Target, flavin reductase from Acinetobacter: MSNFQKFKDTMSFSSHGVSLFSIKSQDNHILGTTITSFMSVSTEPNCFLFCLNQKLKVNNHLDVKSLINIHFLNSKQQYIAEIFSNKRDVDAYKDLFILDESNNERLFLKDSIVDIFAQIRSISPIGSHNIYICEVINSDINEYVSYNPLIYYNRKYTSVK

Starting minibinder: QNFDHFNLAELDGAEDVEAAAEAMLEQIFEEMRALKDEFDRLTENASEQETEELDAYYDGLFAQLAALAFSVVDMLDEAERNQ

Co-folded model of the target and the binder:
């Protein structure tokens, strides 16, 4: 087994919450992808990070000060995670989203547990990926959702219960 | 079509629609993962042009699976509301 395969195998035992990353592009399309790389960083300022593969076309829309959204998925949203792991044209599925009336760059995902609206503060390339440090503008818990979180562990989608 | 074996009409006639829909979703997800693995393997050392051609082809297949998945989820949601 190669060192590369050993690394991927060991990383598969790191459990992660599953999120959808999304943006409203300048041409008014919704773009995004499933991520498992969300991590809280700081509370003064309120910051988190996430990572994207550099080959993803969505990176071409992202710079420092870009506005982005993160949506924490519930256990019944595995289909969203599966669909958007391989398909980056989220605009064909725009009915899954609700736009903020006061800011069309802020998106809510129907039935997500949490929606976060944030601004990219820094971008750090490393190997195949970019690390995005973001400052939170708004974060919201959906009052209509009581679902368990969607978790990715050992190459499978699961939940806490 | 590559995915004609996913027969949504059989879900309408199933004895337990929720169980049949959940089973079909899992099979659709397995196909999505297989497509992703095949795409990743074929593009690992491909040229930029070859990767663009493969991306267009696999996007088409994946869009068909995604449409099926949304249809099955709609049927599952309807079955849950009617209980």
């Amino acid at each position: 087994m190669s060192n590369f395969q050993k690394f991927k195998d060991t990383m598969s035992f790191s459990s992660h919450g599953v999120s959808l990353f999304s943006i409203k592009s300048q041409d008014n399309h919704i773009l995004g992808t499933t991520i498992t790389s969300f991590m809280s960083v700081s509370t003064e300022p309120n910051c988190f990070l996430f990572c994207l593969n550099q080959k993803l076309k969505v990176n071409n829309h992202l710079d420092v000060k870009s506005l982005i959204n993160i949506h924490f998925l519930n256990s019944k949203q595995q289909y969203i995670a599966e669909i958007f792991s391989n398909k980056r044209d989220v605009d064909a599925y725009k009915d899954l989203f609700i736009l903020d009336e006061s800011n069309n760059e802020r998106l809510f995902l129907k039935d997500s547990i949490v929606d976060i609206f944030a601004q990219i503060r820094s971008i750090s390339p490393i190997g195949s990926h970019n690390i995005y440090i973001c400052e939170v503008i708004n974060s919201d818990i959906n009052e209509y959702v009581s679902y368990n979180p969607l978790i990715y562990y050992n190459r499978k989608y699961t939940s806490v219960k | 079509q590559n995915f004609d074996h996913f027969n949504l009409a059989e879900l309408d006639g199933a004895e337990d629609v929720e169980a049949a829909a959940e089973a079909m979703l899992e099979q659709i997800f397995e196909e999505m993962r297989a497509l992703k693995d095949e795409f990743d393997r074929l593009t690992e050392n491909a040229s930029e042009q070859e990767t663009e051609e493969l991306d267009a082809y696999y996007d088409g297949l994946f869009a068909q699976l995604a449409a099926l998945a949304f249809s099955v989820v709609d049927m599952l949601d309807e079955a849950e509301r009617n209980q």

All structures here are computed rather than measured, so read every effect on binding as a prediction.

## Mutant 1

Problem: The baseline is the best design so far, initially the starting binder. Predict the direction in which the binder substitutions M32→H + F62→P shift its affinity for the target.

Solution: Downward; affinity likely drops sharply. In the baseline, M32 in helix 2 rests against the target's E82 and I83, and F62 in helix 3 against its N86. The mutant cannot be placed reliably on the target, so there are no new contacts to compare. Proline lacks the backbone NH that a helix needs and is a plausible culprit, though the substitutions are not tested separately. Both are discarded.

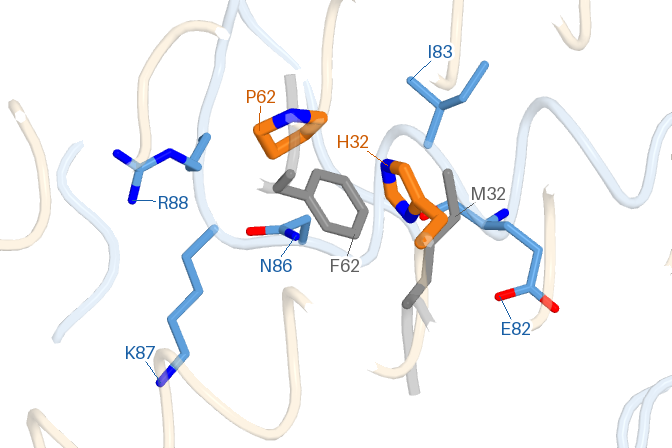
M32→H + F62→P near target E82, I83 and N86, with old side chains in gray, new ones in orange and target residues in blue. These views use one predicted model apiece and draw its polar contacts as dashes; the text counts only contacts that most of the models share.

## Mutant 2

Problem: What is your verdict on A66→G: a help, a hindrance, or neither for binding the target?

Solution: A predicted hindrance. The methyl group of A66, in helix 3, sits against target I83 and Y93, which glycine only grazes. Binder F62 picks up target R88, but M32 loses target I83, and F70 loses both I83 and Y93. The methyl probably fills a small space and steadies the packing around it, so A66 stays.

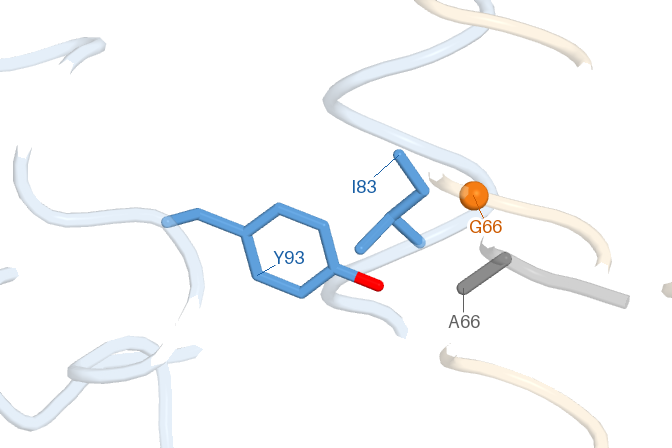
A66→G beside target I83 and Y93.

## Mutant 3

Problem: Say whether K36→R + V73→F hurts or helps binding to the target.

Solution: It hurts, in the prediction. In helix 2, arginine lies against target N86 as lysine does, and in helix 3, phenylalanine meets target Y79 as valine does. The larger side chains find no new partners, but the contacts do not explain the decline or show which substitution causes it. Neither is kept.

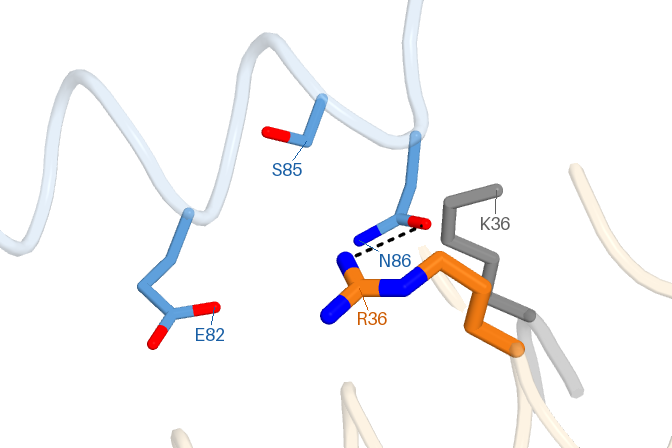
K36→R near target E82, S85 and N86.

## Mutant 4

Problem: After D55→V + D59→W, does the binder attach to the target better than before?

Solution: No, it is predicted to attach far less well. Both aspartates lie in helix 3, with D55 just brushing target R88 and D59 target K87. The mutant has no dependable modeled position on the target. Replacing acids with hydrophobic groups probably suits this positively charged patch poorly, although the blame cannot be divided. The baseline stands.

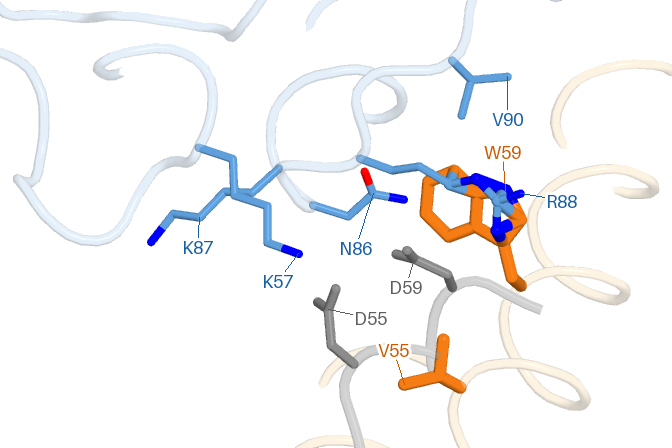
D55→V + D59→W near target K57, K87 and R88.

## Mutant 5

Problem: Predict the direction in which A63→D shifts affinity for the target.

Solution: Upward; affinity likely rises. A63, in helix 3, hardly reaches target Y93. Aspartate forms a hydrogen bond with that tyrosine and a salt bridge with target K87. The gain plausibly comes from putting a carboxylate where a hydrogen-bond donor and a positive charge are both within reach. This mutant becomes the baseline.

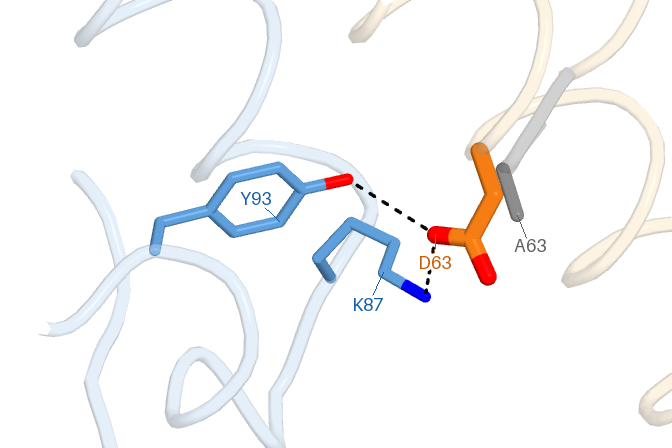
A63→D beside target K87 and Y93.

## Mutant 6

Problem: What is your verdict on F29→Y + F70→I: a help, a hindrance, or neither?

Solution: A help to predicted binding. In helix 2, tyrosine preserves the contacts of F29 with target Q78, Y79 and E82, and adds a hydrogen bond to the backbone of Y79. In helix 3, isoleucine retains the contacts of F70 with target Y79, I83 and Y93 but gives up L96. Binder M32 also loses target I83. The new hydrogen bond may outweigh these losses, or isoleucine may simply fit better; the pair cannot tell us. Both substitutions join the baseline.

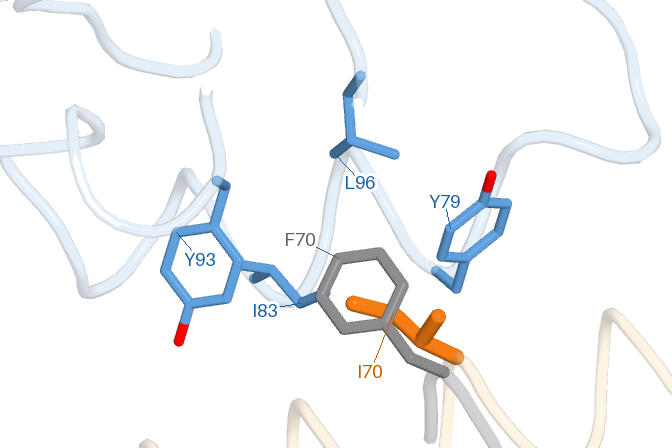
F70→I among target Y79, I83, Y93 and L96.

## Mutant 7

Problem: Say whether Q27→E hurts or helps binding to the target.

Solution: Neither, according to the prediction. This helix 2 position has no lasting contact with the target as glutamine or as glutamate. The added negative charge apparently has nothing to pair with across the interface, and the baseline keeps Q27.

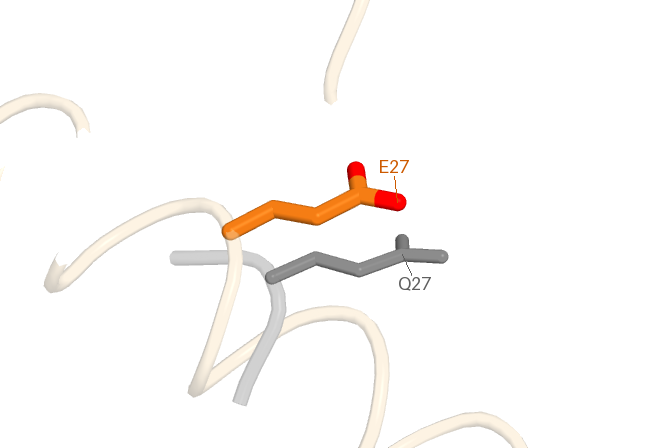
Q27→E, with no target residue near enough to draw.

## Mutant 8

Problem: After A23→E, does the binder attach to the target better than before?

Solution: No, it is expected to attach about as before. Position 23 lies one turn earlier in helix 2, and neither alanine nor the longer glutamate engages the target from there. The substitution is not carried forward.

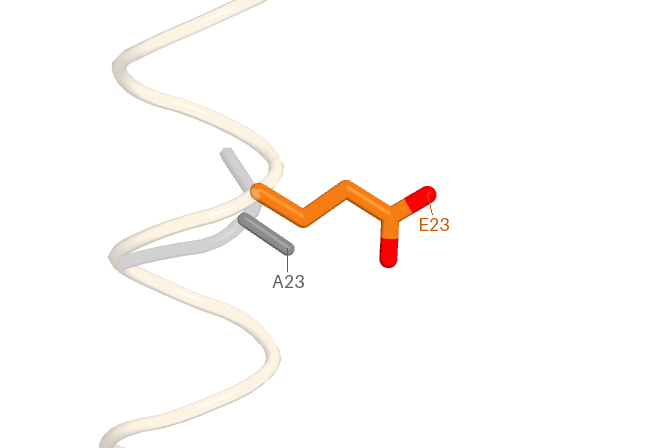
A23→E, with no target residue in drawing range.

## Mutant 9

Problem: Predict the direction in which Y29→D + D59→W shifts affinity for the target.

Solution: Downward; affinity likely drops. Aspartate at 29 keeps the contact with target Q78 and the hydrogen bond to the Y79 backbone, but loses the ring's packing against Y79 and E82. D59, which forms a salt bridge with target K87 in the current baseline, gives way to a tryptophan lying against target N86 and R88.

The binder also settles differently. Its D63 switches salt-bridge partner from target K87 to R88, and its M32 and A69 meet target Y79, while F62 loses target N86 and I70 loses target I83. Losing the ring, the acid at 59 or both could explain the decline, and the baseline is retained.

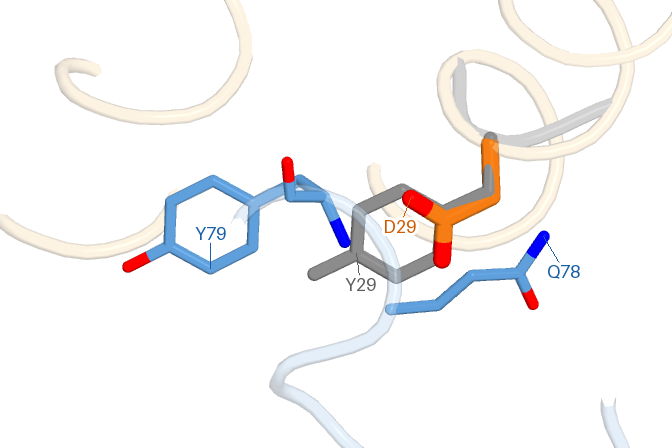
Y29→D beside target Q78 and Y79, with the old binder overlaid on the new pose.

## Mutant 10

Problem: What is your verdict on V73→G: a help, a hindrance, or neither?

Solution: A large hindrance to predicted binding. V73 in helix 3 presses against target Y79, whereas glycine scarcely reaches it. Removing the side chain probably uncovers part of that ring and may also loosen the helix. More bulk is not necessarily the answer, since phenylalanine here belongs to the weaker predicted pair in mutant 3. V73 stays.

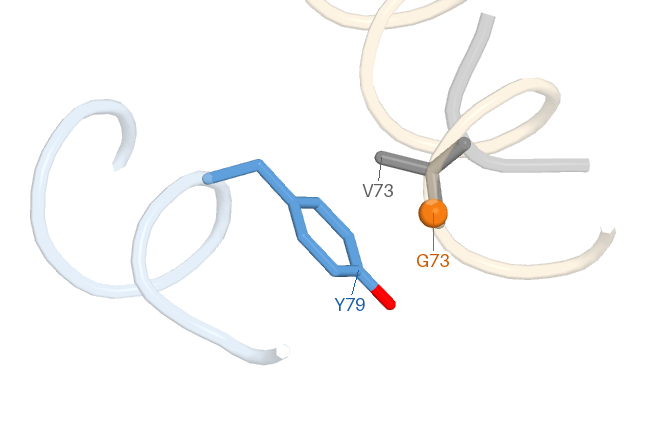
V73→G beside target Y79.

## Mutant 11

Problem: Say whether E80→R hurts or helps binding to the target.

Solution: Neither; predicted binding hardly moves. E80, near the end of helix 3, forms a salt bridge with target K76, and arginine makes only glancing contact with that lysine. That even a charge reversal is tolerated suggests the bridge contributes little, perhaps because water competes for charges at the edge of an interface. The baseline is unchanged.

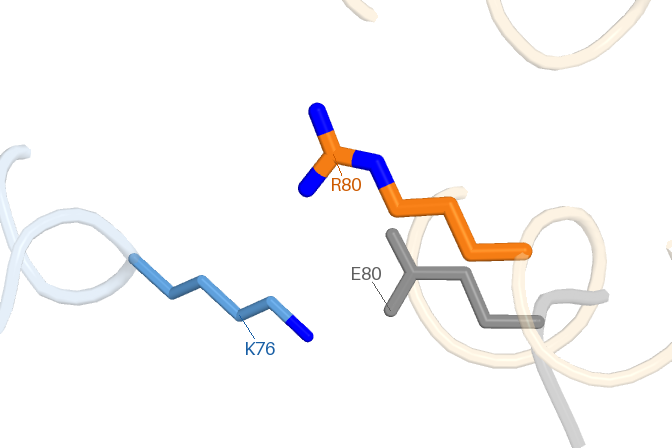
E80→R beside target K76.

## Mutant 12

Problem: After E80→L, does the binder attach to the target better than before?

Solution: No, the prediction is about as before. Leucine gives up the salt bridge with target K76 and finds no regular partner in its place. Acidic, basic and hydrophobic side chains all fare alike here, which supports the inference that this contact is dispensable. E80 remains by default.

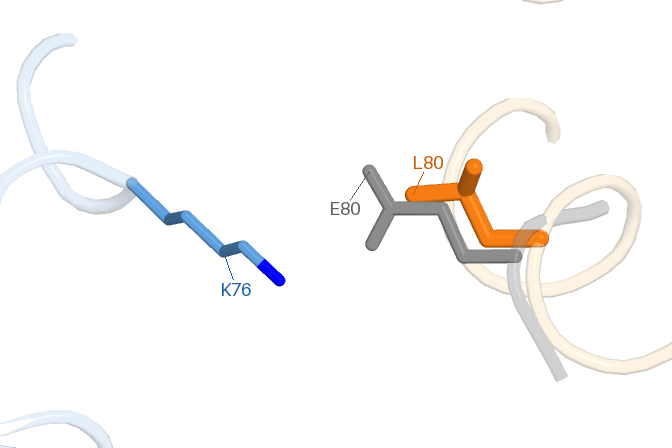
E80→L near target K76.

## Mutant 13

Problem: Predict the direction in which A66→M shifts affinity for the target.

Solution: Downward; affinity likely falls. Methionine keeps alanine's contacts with target I83 and Y93 and extends to Y79, but the binder's neighboring I70 loses target I83. The longer side chain may crowd an already occupied patch. Since glycine also lowers predicted binding, the space seems to suit a methyl group, and A66 is kept.

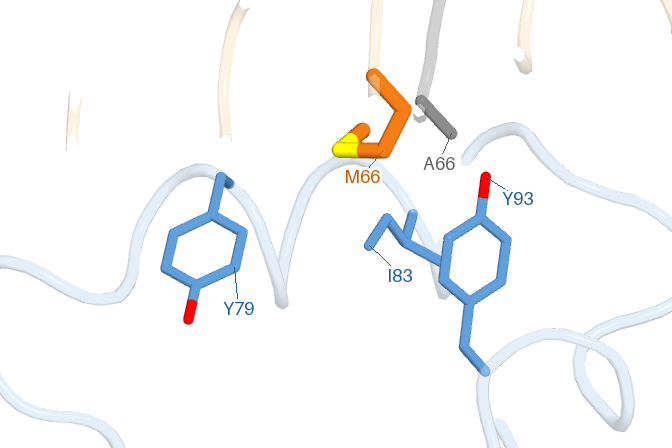
A66→M among target Y79, I83 and Y93.

## Mutant 14

Problem: What is your verdict on R33→A + A69→G: a help, a hindrance, or neither?

Solution: A severe hindrance, as modeled. R33 in helix 2 forms a salt bridge with target E82, which alanine cannot replace, and binder K36 also loses target N86. Position 69 has no consistent target contact before or after, but glycine could destabilize helix 3. The lost bridge is the more visible explanation, though it is not isolated. Both substitutions are dropped.

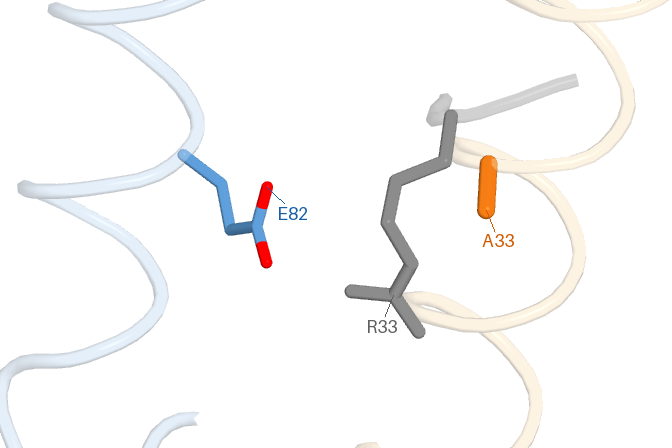
R33→A beside target E82.

## Mutant 15

Problem: Say whether D55→E + F62→H hurts or helps binding to the target.

Solution: It helps, in the prediction. D55 has no persistent target contact in the baseline, while glutamate, one carbon longer, forms a salt bridge with target K57. F62 only leans on target N86; histidine hydrogen-bonds to N86 and to the backbone of target I83, and also nestles against I83. Binder D59 gains a salt bridge with target R88. Extra reach and a ring able to hydrogen-bond both seem suited to this polar region, but their shares are unknown. The pair enters the baseline.

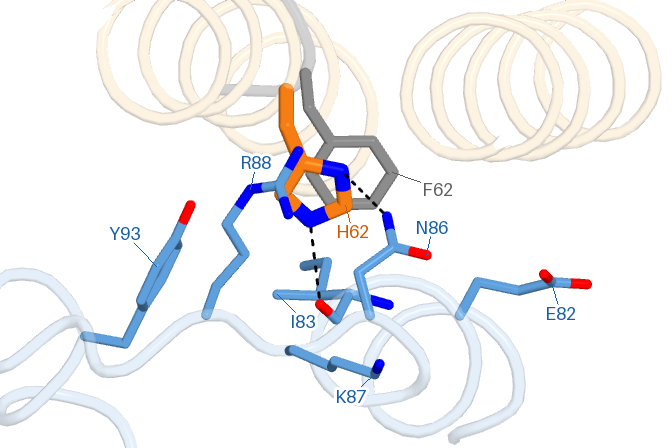
F62→H near target I83, N86 and R88.

## Mutant 16

Problem: After I28→L + A34→E, does the binder attach to the target better than before?

Solution: No, it likely attaches about as before. Both positions are in helix 2, and neither makes sustained contact with the target in either form. Although they flank the binder's interface residues Y29 and R33, they probably point elsewhere. Neither substitution is adopted.

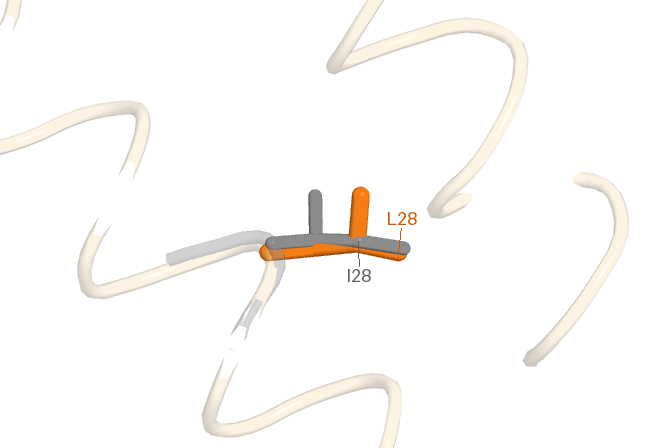
I28→L, with no target residue close enough to show.

## Mutant 17

Problem: Predict the direction in which Q49→A + A69→M shifts affinity for the target.

Solution: Downward; affinity likely drops. Position 49 in helix 3 stays clear of the target as either residue. A69 has no regular partner, whereas methionine reaches target Y79, E82 and I83. These added contacts do not explain the decline. Methionine may crowd the interface, but an indirect effect of Q49→A cannot be excluded. The baseline stands.

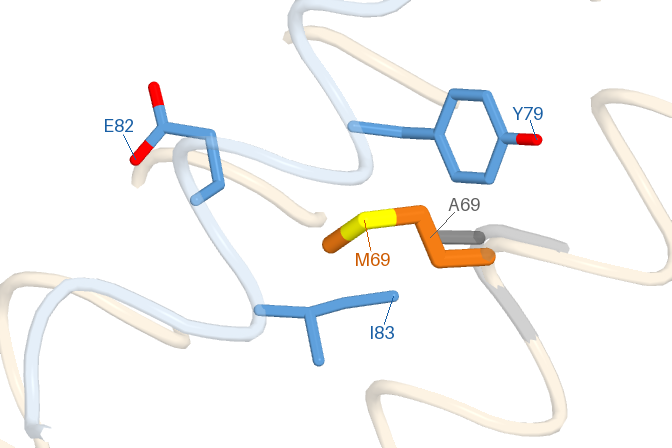
A69→M among target Y79, E82 and I83.

## What the predictions favor

The best design is mutant 15, which carries F29→Y + D55→E + F62→H + A63→D + F70→I. It has a confidently modeled interface and is predicted to bind far better than the starting binder.

Final sequence: QNFDHFNLAELDGAEDVEAAAEAMLEQIYEEMRALKDEFDRLTENASEQETEELEAYYDGLHDQLAALAISVVDMLDEAERNQ

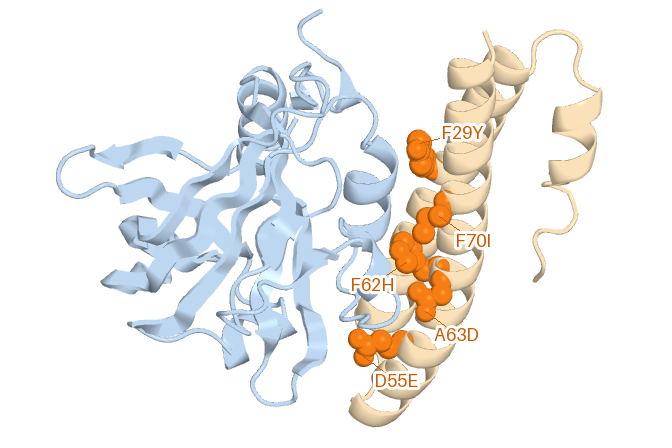
The final complex, with the target in pale blue, the binder in pale orange and side chains that differ from the start as orange spheres.

On the target's hydrophobic patch of Y79, I83 and Y93, the predictions favor closely fitted side chains: alanine at binder position 66, isoleucine at 70 and valine at 73. A tyrosine at 29 covers target Q78, Y79 and E82 while hydrogen-bonding to the Y79 backbone. Binder R33 supplies a positive partner for target E82, with M32 alongside and K36 against target N86.

Around that patch, the favored design uses polar groups on helix 3. Its H62 hydrogen-bonds to target N86 and the I83 backbone, D63 to target Y93, and the acids E55 and D59 pair with target K57 and R88. Of the adopted substitutions, only A63→D is tested alone. The substitutions tried at binder positions 23, 27, 28, 34 and 80 matter little.

The predictions argue against glycine at 66 or 73 and extra bulk at 66. With less certainty, because the evidence comes from pairs, they also discourage proline at 62, hydrophobic replacements for the acids at 55 and 59, losing the ring at 29 or the charge at 33, and moving away from alanine at 69.